The target was a HAD hydrolase family protein from an Ignavibacteria bacterium.

Target sequence: MVLYNLLSKLKFLLFDLHGVVLPPEDTTGTEKALSDLKKDLLKAENLGLMCGIISATEDLGLIQRVKELGLKEVFSHSIDKVSQAEILLKKYNLGYDNIGFVGDDILDIPLLMKTGFSAAPHSARREVKRIVSYVTKDSEEKTVLSDVLDLISKAREQQANESK

Starting binder sequence: SEKKLLKFIMKEMLKYILGEDYDEELIDSIIDIFLNSQSNKDLFQHLKGFYERKFGGEDDEDYKKVKNVKDLKKLVKKYIKEEKEEELQ

Folding the sequences together gives this model.
């Protein structure tokens, strides 16, 4: 129940691009991944969940395409992701308990340690997977983001039932 | 200093969490980023929260009594000691 309590407080889900919602850099499959991301962002919107990207990528063309999918916040060139997240917290008047973050690499760990909910894809670095609250399933049927969103949906259903 | 004590606590927790995957140079970099973005007051609350998320503690009498960094240090050391004793049983 600790995990579901963390999930029930989420208002904003942040995630990295490559290795999380897109394939690793310099690989194929970006078009399918962007299509899947668009679907997942609609699902997040239906849950009342704001979404944003924090990425170290410098690919401005890719960033523009991602912005067009309807994200609330997109941070590129992000080496210090904690500082970027704190800009977001002030802008939306949120605390870290309201933030979830999905990351896969060492650069992500400082932010993963601060957020109320943290997740990593099954393919993430071992260090990252040991630190996070949730590791997504190794599945060809679900995207990483869809897996996390299903978990959030279940937590909100359970909380609604307990309030009755 | 309080920041030095927080750094020590973070190292102890990460050594335990990572086990054989622990790399001191890597962890020092992570800790520096974590600590440089917050006030000492906020840093304590974030680290206490991280303890709860990784180790549990909602029903732990000692966790409920943690009010400062020194209390958190004692809690972390006690937890790790008790886990090592359980592994030997």

All structures and outcomes here were computed rather than measured, with binding predicted from a model's assessment of the interface.

## Candidate 1: position 37

The change S37→G removed a small side chain from a binder loop, where it had rested against the target's V82. The result was a predicted gain, and this candidate became the parent sequence. G37 made no steady contact with the target, so the contacts did not explain the gain. Glycine may have let the loop adopt a more favorable backbone conformation.

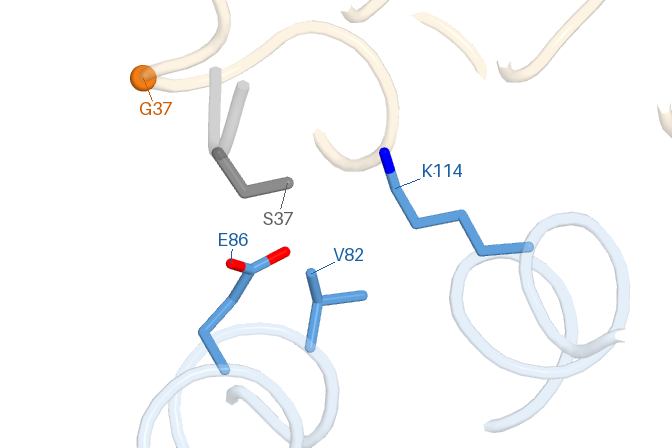
S37→G beside target V82, E86 and K114, with the old side chain in gray, the new residue in orange and the target's residues in blue. Only one of the repeated predictions is pictured each time, with dashes for its possible hydrogen bonds; the description keeps to bonds found in a majority of the models.

## Candidate 2: positions 34 and 58

F34→E in the binder's second helix was paired with E58→L in a loop. F34 had lain against target M113 and K114, with a backbone hydrogen bond to K114, while E58 had grazed target M1 and V2. The modelled interaction became much weaker. E34 met target P110 and formed a salt bridge with K114, which also gained a hydrogen bond from binder Q38, while L58 had no steady partner. The polar contacts probably did not repay the lost packing on M113, although the two changes were not separated.

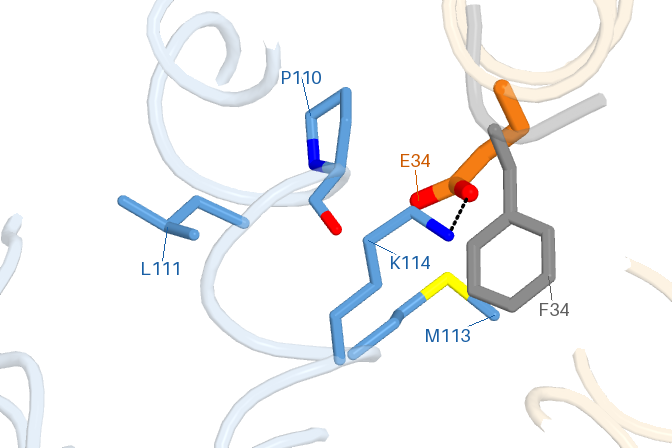
F34→E with target P110, L111, M113 and K114.

## Candidate 3: positions 18 and 34

L18→D replaced a first-helix leucine that touched target E127 and I131, and F34→T replaced the ring on target M113 and K114. A large predicted loss followed. D18 only brushed target R126 and R130, and T34 scarcely reached P110. Binder H46 moved from target Y96 to M113, and binder L26 met target E127. Two short polar side chains probably left too much nonpolar surface uncovered.

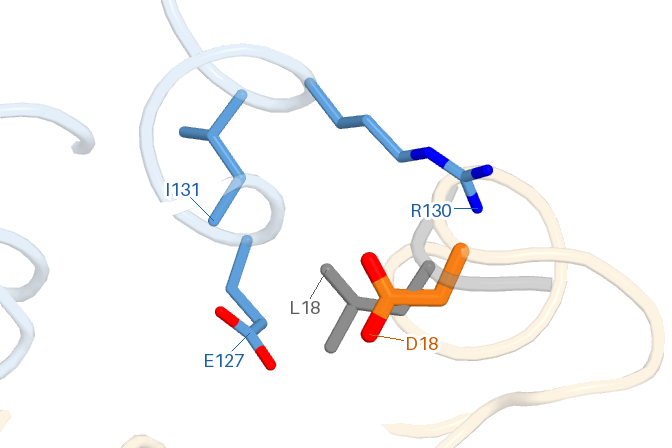
L18→D with target E127, R130 and I131.

## Candidate 4: position 34

F34→Y added a hydroxyl to the ring lying against target M113 and K114. Predicted binding was essentially unchanged, and the parent sequence was kept. Y34 preserved both contacts and the backbone hydrogen bond, and also touched target P110. The site appeared to have room for the hydroxyl without rewarding it.

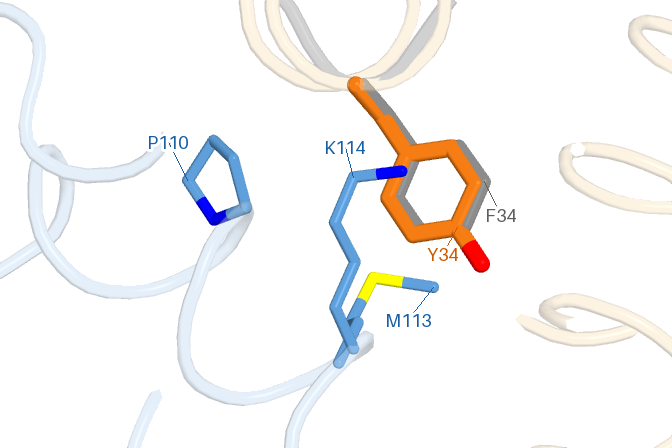
F34→Y with target P110, M113 and K114.

## Candidate 5: positions 26, 34 and 56

This candidate combined L26→V and F34→M in the second helix with G56→H in a loop. On the target, L26 had touched I106, F34 had covered M113 and K114, and G56 had skimmed V2. It was inferior by the score. M34 reached target P110, M113 and K114 without the backbone hydrogen bond, V26 hardly reached I106, and H56 made no steady contact. Binder Y22 and Q38 gained hydrogen bonds, but binder M10 left target M113 and binder D21 lost its salt bridge to target R126. Several small losses may have added up.

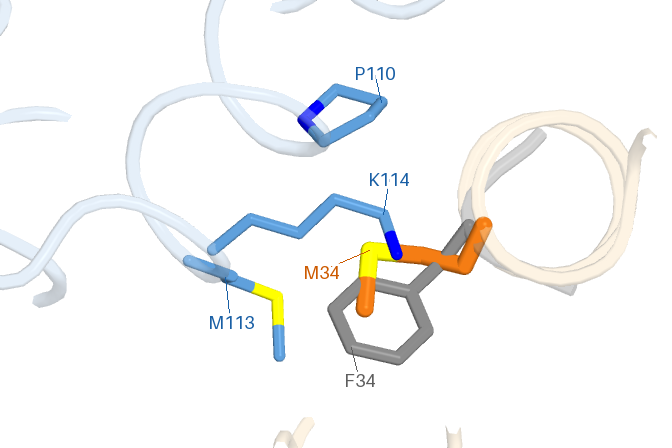
F34→M with target P110, M113 and K114.

## Candidate 6: positions 34, 46 and 54

F34→Y, at the contact with target M113 and K114, was joined by H46→F and K54→Q in the third helix. H46 had leaned on target Y96, while K54 had touched target I131 and hydrogen-bonded to the backbone of R130 and V132. The candidate was predicted to bind far more weakly. It could not be placed reliably on the target, leaving no new contacts to interpret. Because F34→Y alone had been neutral, the cause probably lay in the third-helix changes or in the combination.

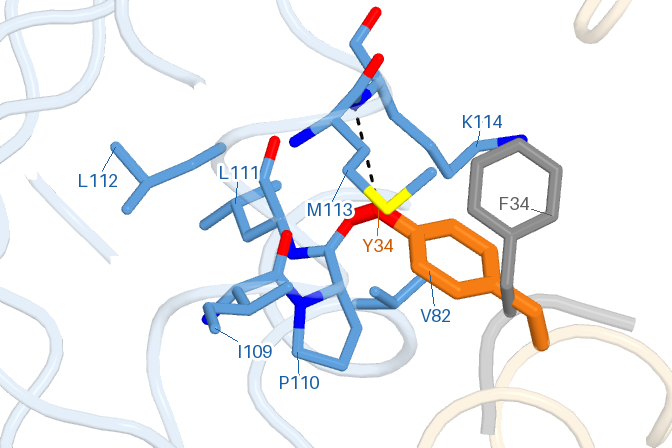
F34→Y with target V82 and the stretch from I109 to K114.

## Candidate 7: position 53

R53→Y exchanged a third-helix arginine that lay against target L6 and G116 and hydrogen-bonded to the backbone of M113 and T115. This single change was expected to hurt greatly. Y53 kept the packing but neither hydrogen bond, and binder D21 lost its salt bridge to target R126. Arginine can donate hydrogen bonds to several backbone carbonyls at once, and this ability, more than its bulk, seemed to be what the site required.

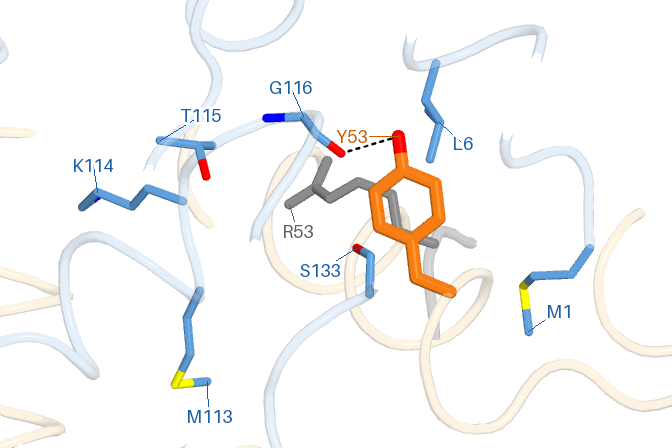
R53→Y with target residues including L6, M113, T115 and G116.

## Candidate 8: position 50

F50→Y altered a third-helix ring seated on target M113 and I131. The modelled interaction stayed about level, and the change was not adopted. Y50 remained on M113 and hydrogen-bonded to the backbone of I131, but neither it nor binder K54 still packed against I131. The new bond may simply have offset the lost packing.

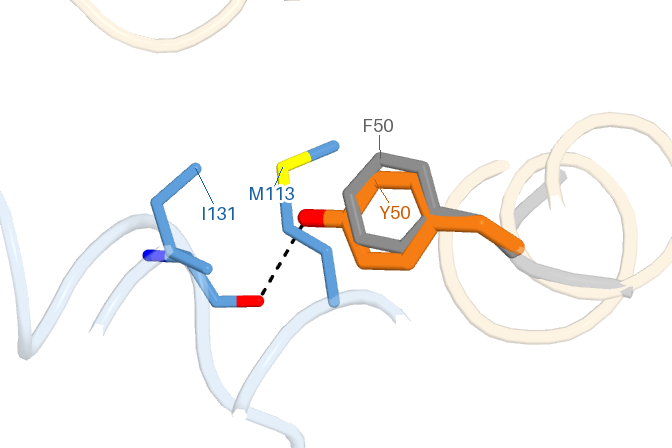
F50→Y with target M113 and I131.

## Candidate 9: positions 18 and 53

L18→E was made together with R53→P. The leucine had touched target E127 and I131, and the arginine had met target L6, G116 and the backbone of M113 and T115. The predicted loss was large, and no dependable model of the complex emerged. Proline cannot supply arginine's hydrogen bonds and tends to break helices, while glutamate would bring a negative charge near target E127. Either could have contributed.

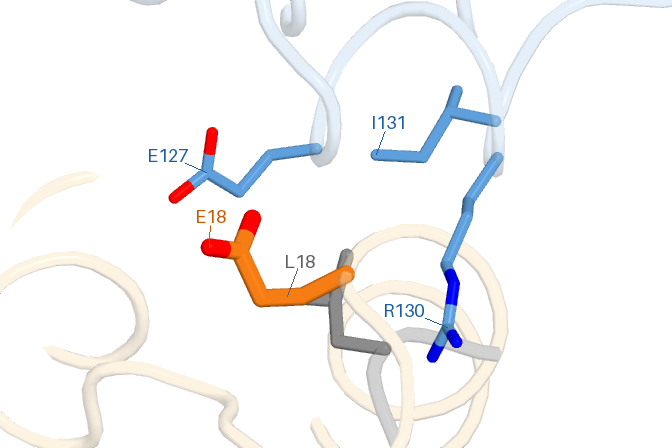
L18→E with target E127, R130 and I131, the candidate superimposed on the pose of the parent sequence.

## Candidate 10: positions 26 and 30

L26→Y and I30→W placed aromatic rings on successive turns of the second helix, where L26 had touched target I106 and I30 had touched target I109. Together they were expected to hurt. W30 spread over target I106, I109 and P110, but Y26 had no steady partner. Binder I33 and Q38 gained contacts with target V82 and E86, respectively. The contacts did not readily explain the loss, though the larger rings may have disturbed the seating of the helix.

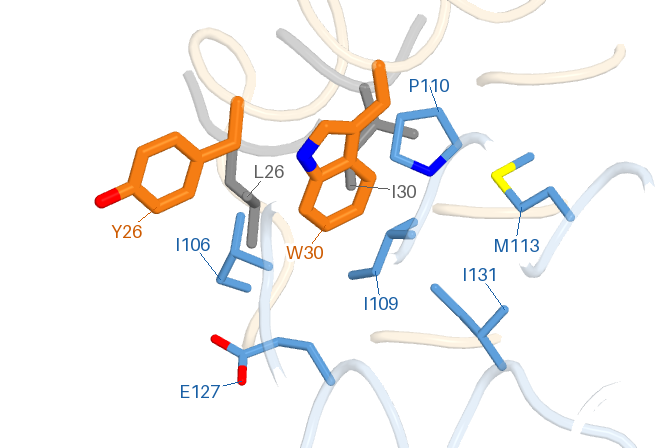
I30→W and L26→Y with target residues including I106, I109 and P110.

## Candidate 11: position 21

D21→E lengthened an acidic loop residue that lay against target R126 and formed a salt bridge with it. The prediction hardly moved, and the parent sequence stood. E21 kept only a glancing contact with R126, suggesting that the salt bridge had contributed little, as is common for ion pairs exposed to water.

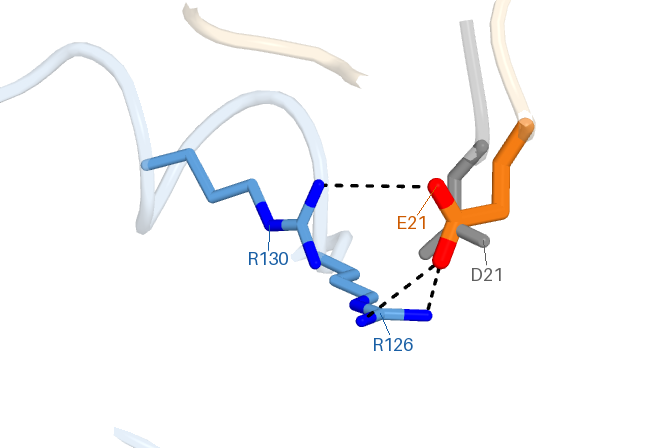
D21→E with target R126 and R130.

## Candidate 12: positions 18, 30 and 50

L18→V, I30→R and F50→Y made one change in each helix. On the target, L18 had touched E127 and I131, I30 had touched I109, and F50 had covered M113 and I131. The modelled interaction weakened. V18 and Y50 kept those partners and added hydrogen bonds involving backbone atoms, whereas R30 moved to target I106, which binder L26 no longer touched. With F50→Y neutral alone, the likelier causes were the charge placed on a nonpolar patch and the shorter side chain at position 18.

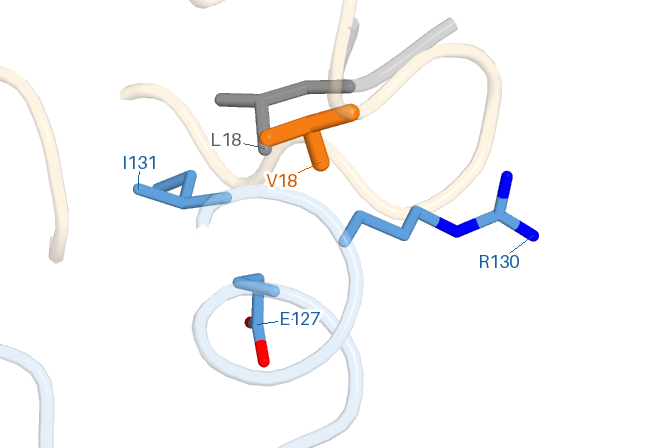
L18→V with target E127, R130 and I131.

## Candidate 13: positions 10, 18 and 34

M10→Y and L18→W in the first helix accompanied F34→D. The old target partners were M113 for M10, E127 and I131 for L18, and M113 and K114 for F34. The candidate was about equal by the score and was not carried forward. Y10 stayed on M113, while W18 reached target I109, E127 and R130 and made hydrogen bonds along R126, E127 and R130. D34 left M113, touched target P110 and formed a salt bridge with K114. The larger first-helix residues may have compensated for the missing phenylalanine, but none of the changes was tested alone.

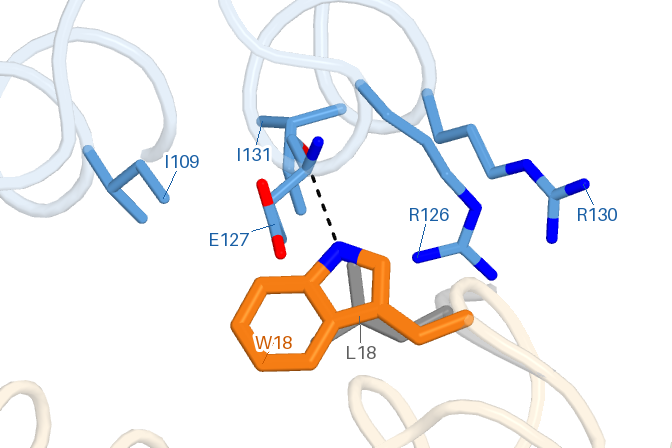
L18→W with target I109, R126, E127, R130 and I131.

## Candidate 14: positions 18, 54 and 57

L18→V was combined with K54→L and the loop change G57→K. L18 had rested on target E127 and I131, K54 had engaged I131 and the backbone of target R130 and V132, and G57 had grazed target V2. Much weaker binding was predicted. The binder shifted, leaving V18 on E127 alone, L54 just within reach of I131 and K57 without a steady partner. Binder I33 and R53 found new contacts, but L14, I17 and D21 lost theirs with target M113, R130 and R126, respectively. Loss of the lysine's hydrogen bonds, perhaps compounded by the smaller valine, may have loosened this side of the interface.

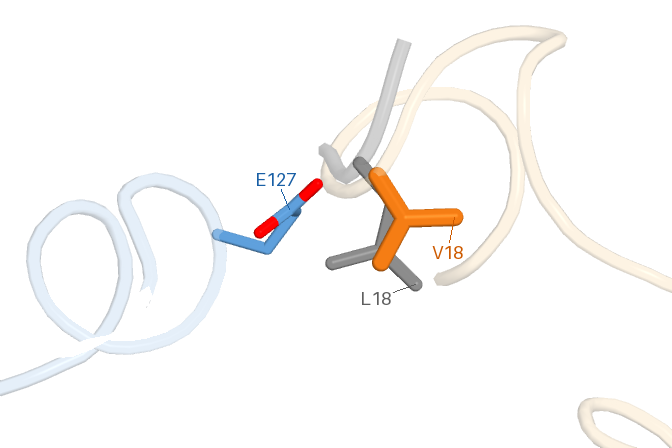
L18→V with target E127, the old binder superimposed on the new pose.

## Candidate 15: positions 21, 33 and 53

D21→R, I33→K and R53→L were introduced together. D21 had paired with target R126, I33 in the second helix had sat on target P110, and R53 had engaged target L6, G116 and the backbone of M113 and T115. The candidate was far inferior by the score, and its placement on the target was uncertain. Removing the hydrogen bonds of R53 was a plausible cause, as in candidate 7. Repulsion from R126 and a charge beside P110 may have added to it.

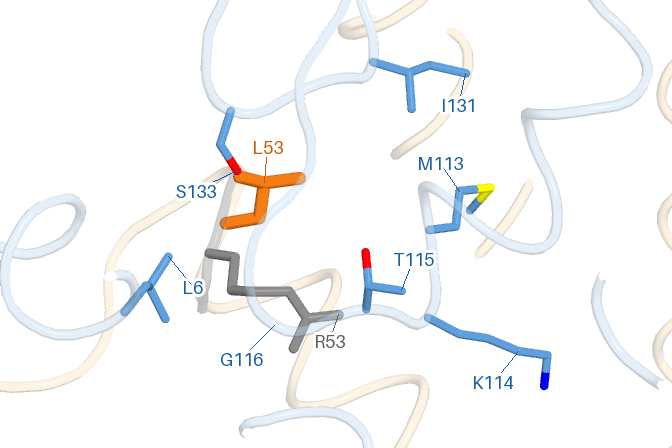
R53→L with target residues including L6, M113, T115 and G116, the candidate superimposed on the pose of the parent sequence.

## Candidate 16: positions 43 and 46

L43→V and H46→D both lay in the third helix, where L43 had made no steady target contact and H46 had touched target Y96. The pair was expected to help, and both changes joined G37 in the parent sequence. V43 likewise had no steady partner. D46 kept the Y96 contact and settled against target K114 in a salt bridge, despite the like charge of target E86 nearby. That ion pair was a plausible source of the gain, although an indirect effect of V43 could not be excluded.

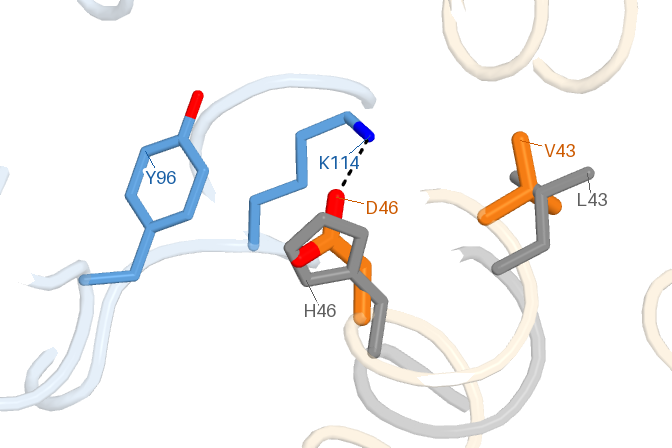
H46→D and L43→V with target Y96 and K114.

## Candidate 17: positions 29, 36 and 52

S29→L in the second helix, N36→K in the following loop and E52→K in the third helix came together. Only N36 had had a steady partner, through a hydrogen bond to target D80. Predicted to bind more tightly, this candidate became the parent sequence. L29 lightly touched target L107, K36 brushed D80, and K52 made no steady contact. Binder I30 gained packing on target I106 and P110, while binder D46 drew away from target E86 and Y96. The benefit may have come from this reseating, and could not be assigned to one change.

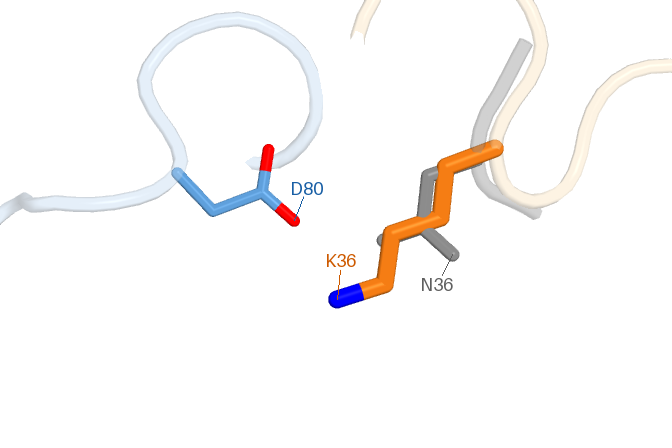
N36→K with target D80.

## Candidate 18: positions 14 and 34

L14→F and F34→W enlarged two nonpolar residues. L14, in the first helix, had touched target M113 and I131, and F34 had covered target P110, M113 and K114. The outcome was a large predicted loss. F14 kept the leucine's partners, but W34 retained only M113 and lost the backbone hydrogen bond to K114. Binder Q38 gained a hydrogen bond to K114, while binder I30 came off P110. One or both rings probably crowded the space around M113.

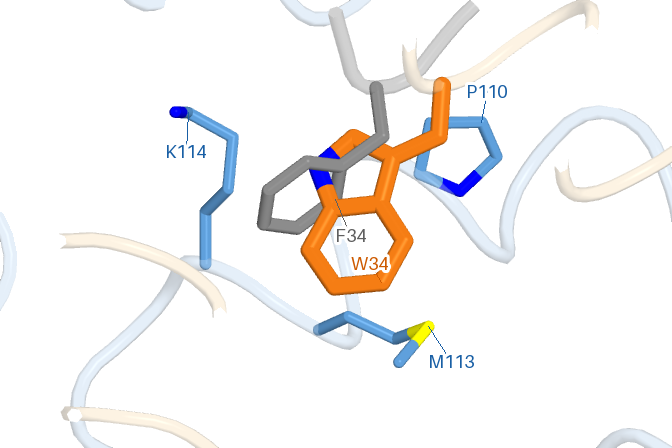
F34→W with target P110, M113 and K114.

## What the predictions favored

Candidate 17 was the best design, far superior to the start by the score and with a confidently predicted interface. It carried S29→L, N36→K, S37→G, L43→V, H46→D and E52→K.

Final binder sequence: SEKKLLKFIMKEMLKYILGEDYDEELIDLIIDIFLKGQSNKDVFQDLKGFYKRKFGGEDDEDYKKVKNVKDLKKLVKKYIKEEKEEELQ

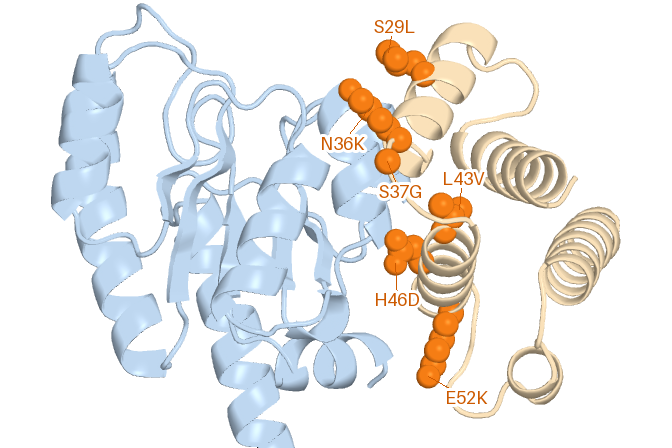
The whole final complex, with the target in pale blue, the binder in pale orange and the side chains that differ from the start as orange spheres.

The predictions favored a nonpolar binder face, with M10, L14, I17, L18 and F50 gathered around target M113 and I131, and I30, I33 and F34 around target P110. Phenylalanine and tyrosine served about equally at binder positions 34 and 50. Other residues at 34 appeared only in predicted losses, except for aspartate accompanied by Y10 and W18. Position 18 seemed to suit leucine or a larger nonpolar residue, since every candidate with valine or an acid there fared worse, though always alongside other changes.

Among the binder's polar residues, the clearest preference was for arginine at 53, hydrogen-bonded to the target backbone from M113 to T115. Combined changes also supported keeping lysine at 54, bonded to the backbone of target R130, and placing aspartate at 46, opposite target K114. The salt bridge from binder D21 appeared dispensable.

The predicted gains came from glycine at 37 and from grouped changes around an intact nonpolar core. The predictions argued against removing the side chains that bond to the target backbone, trading core packing for charge without compensation, and enlarging binder positions 26 and 30, or 14 and 34, together.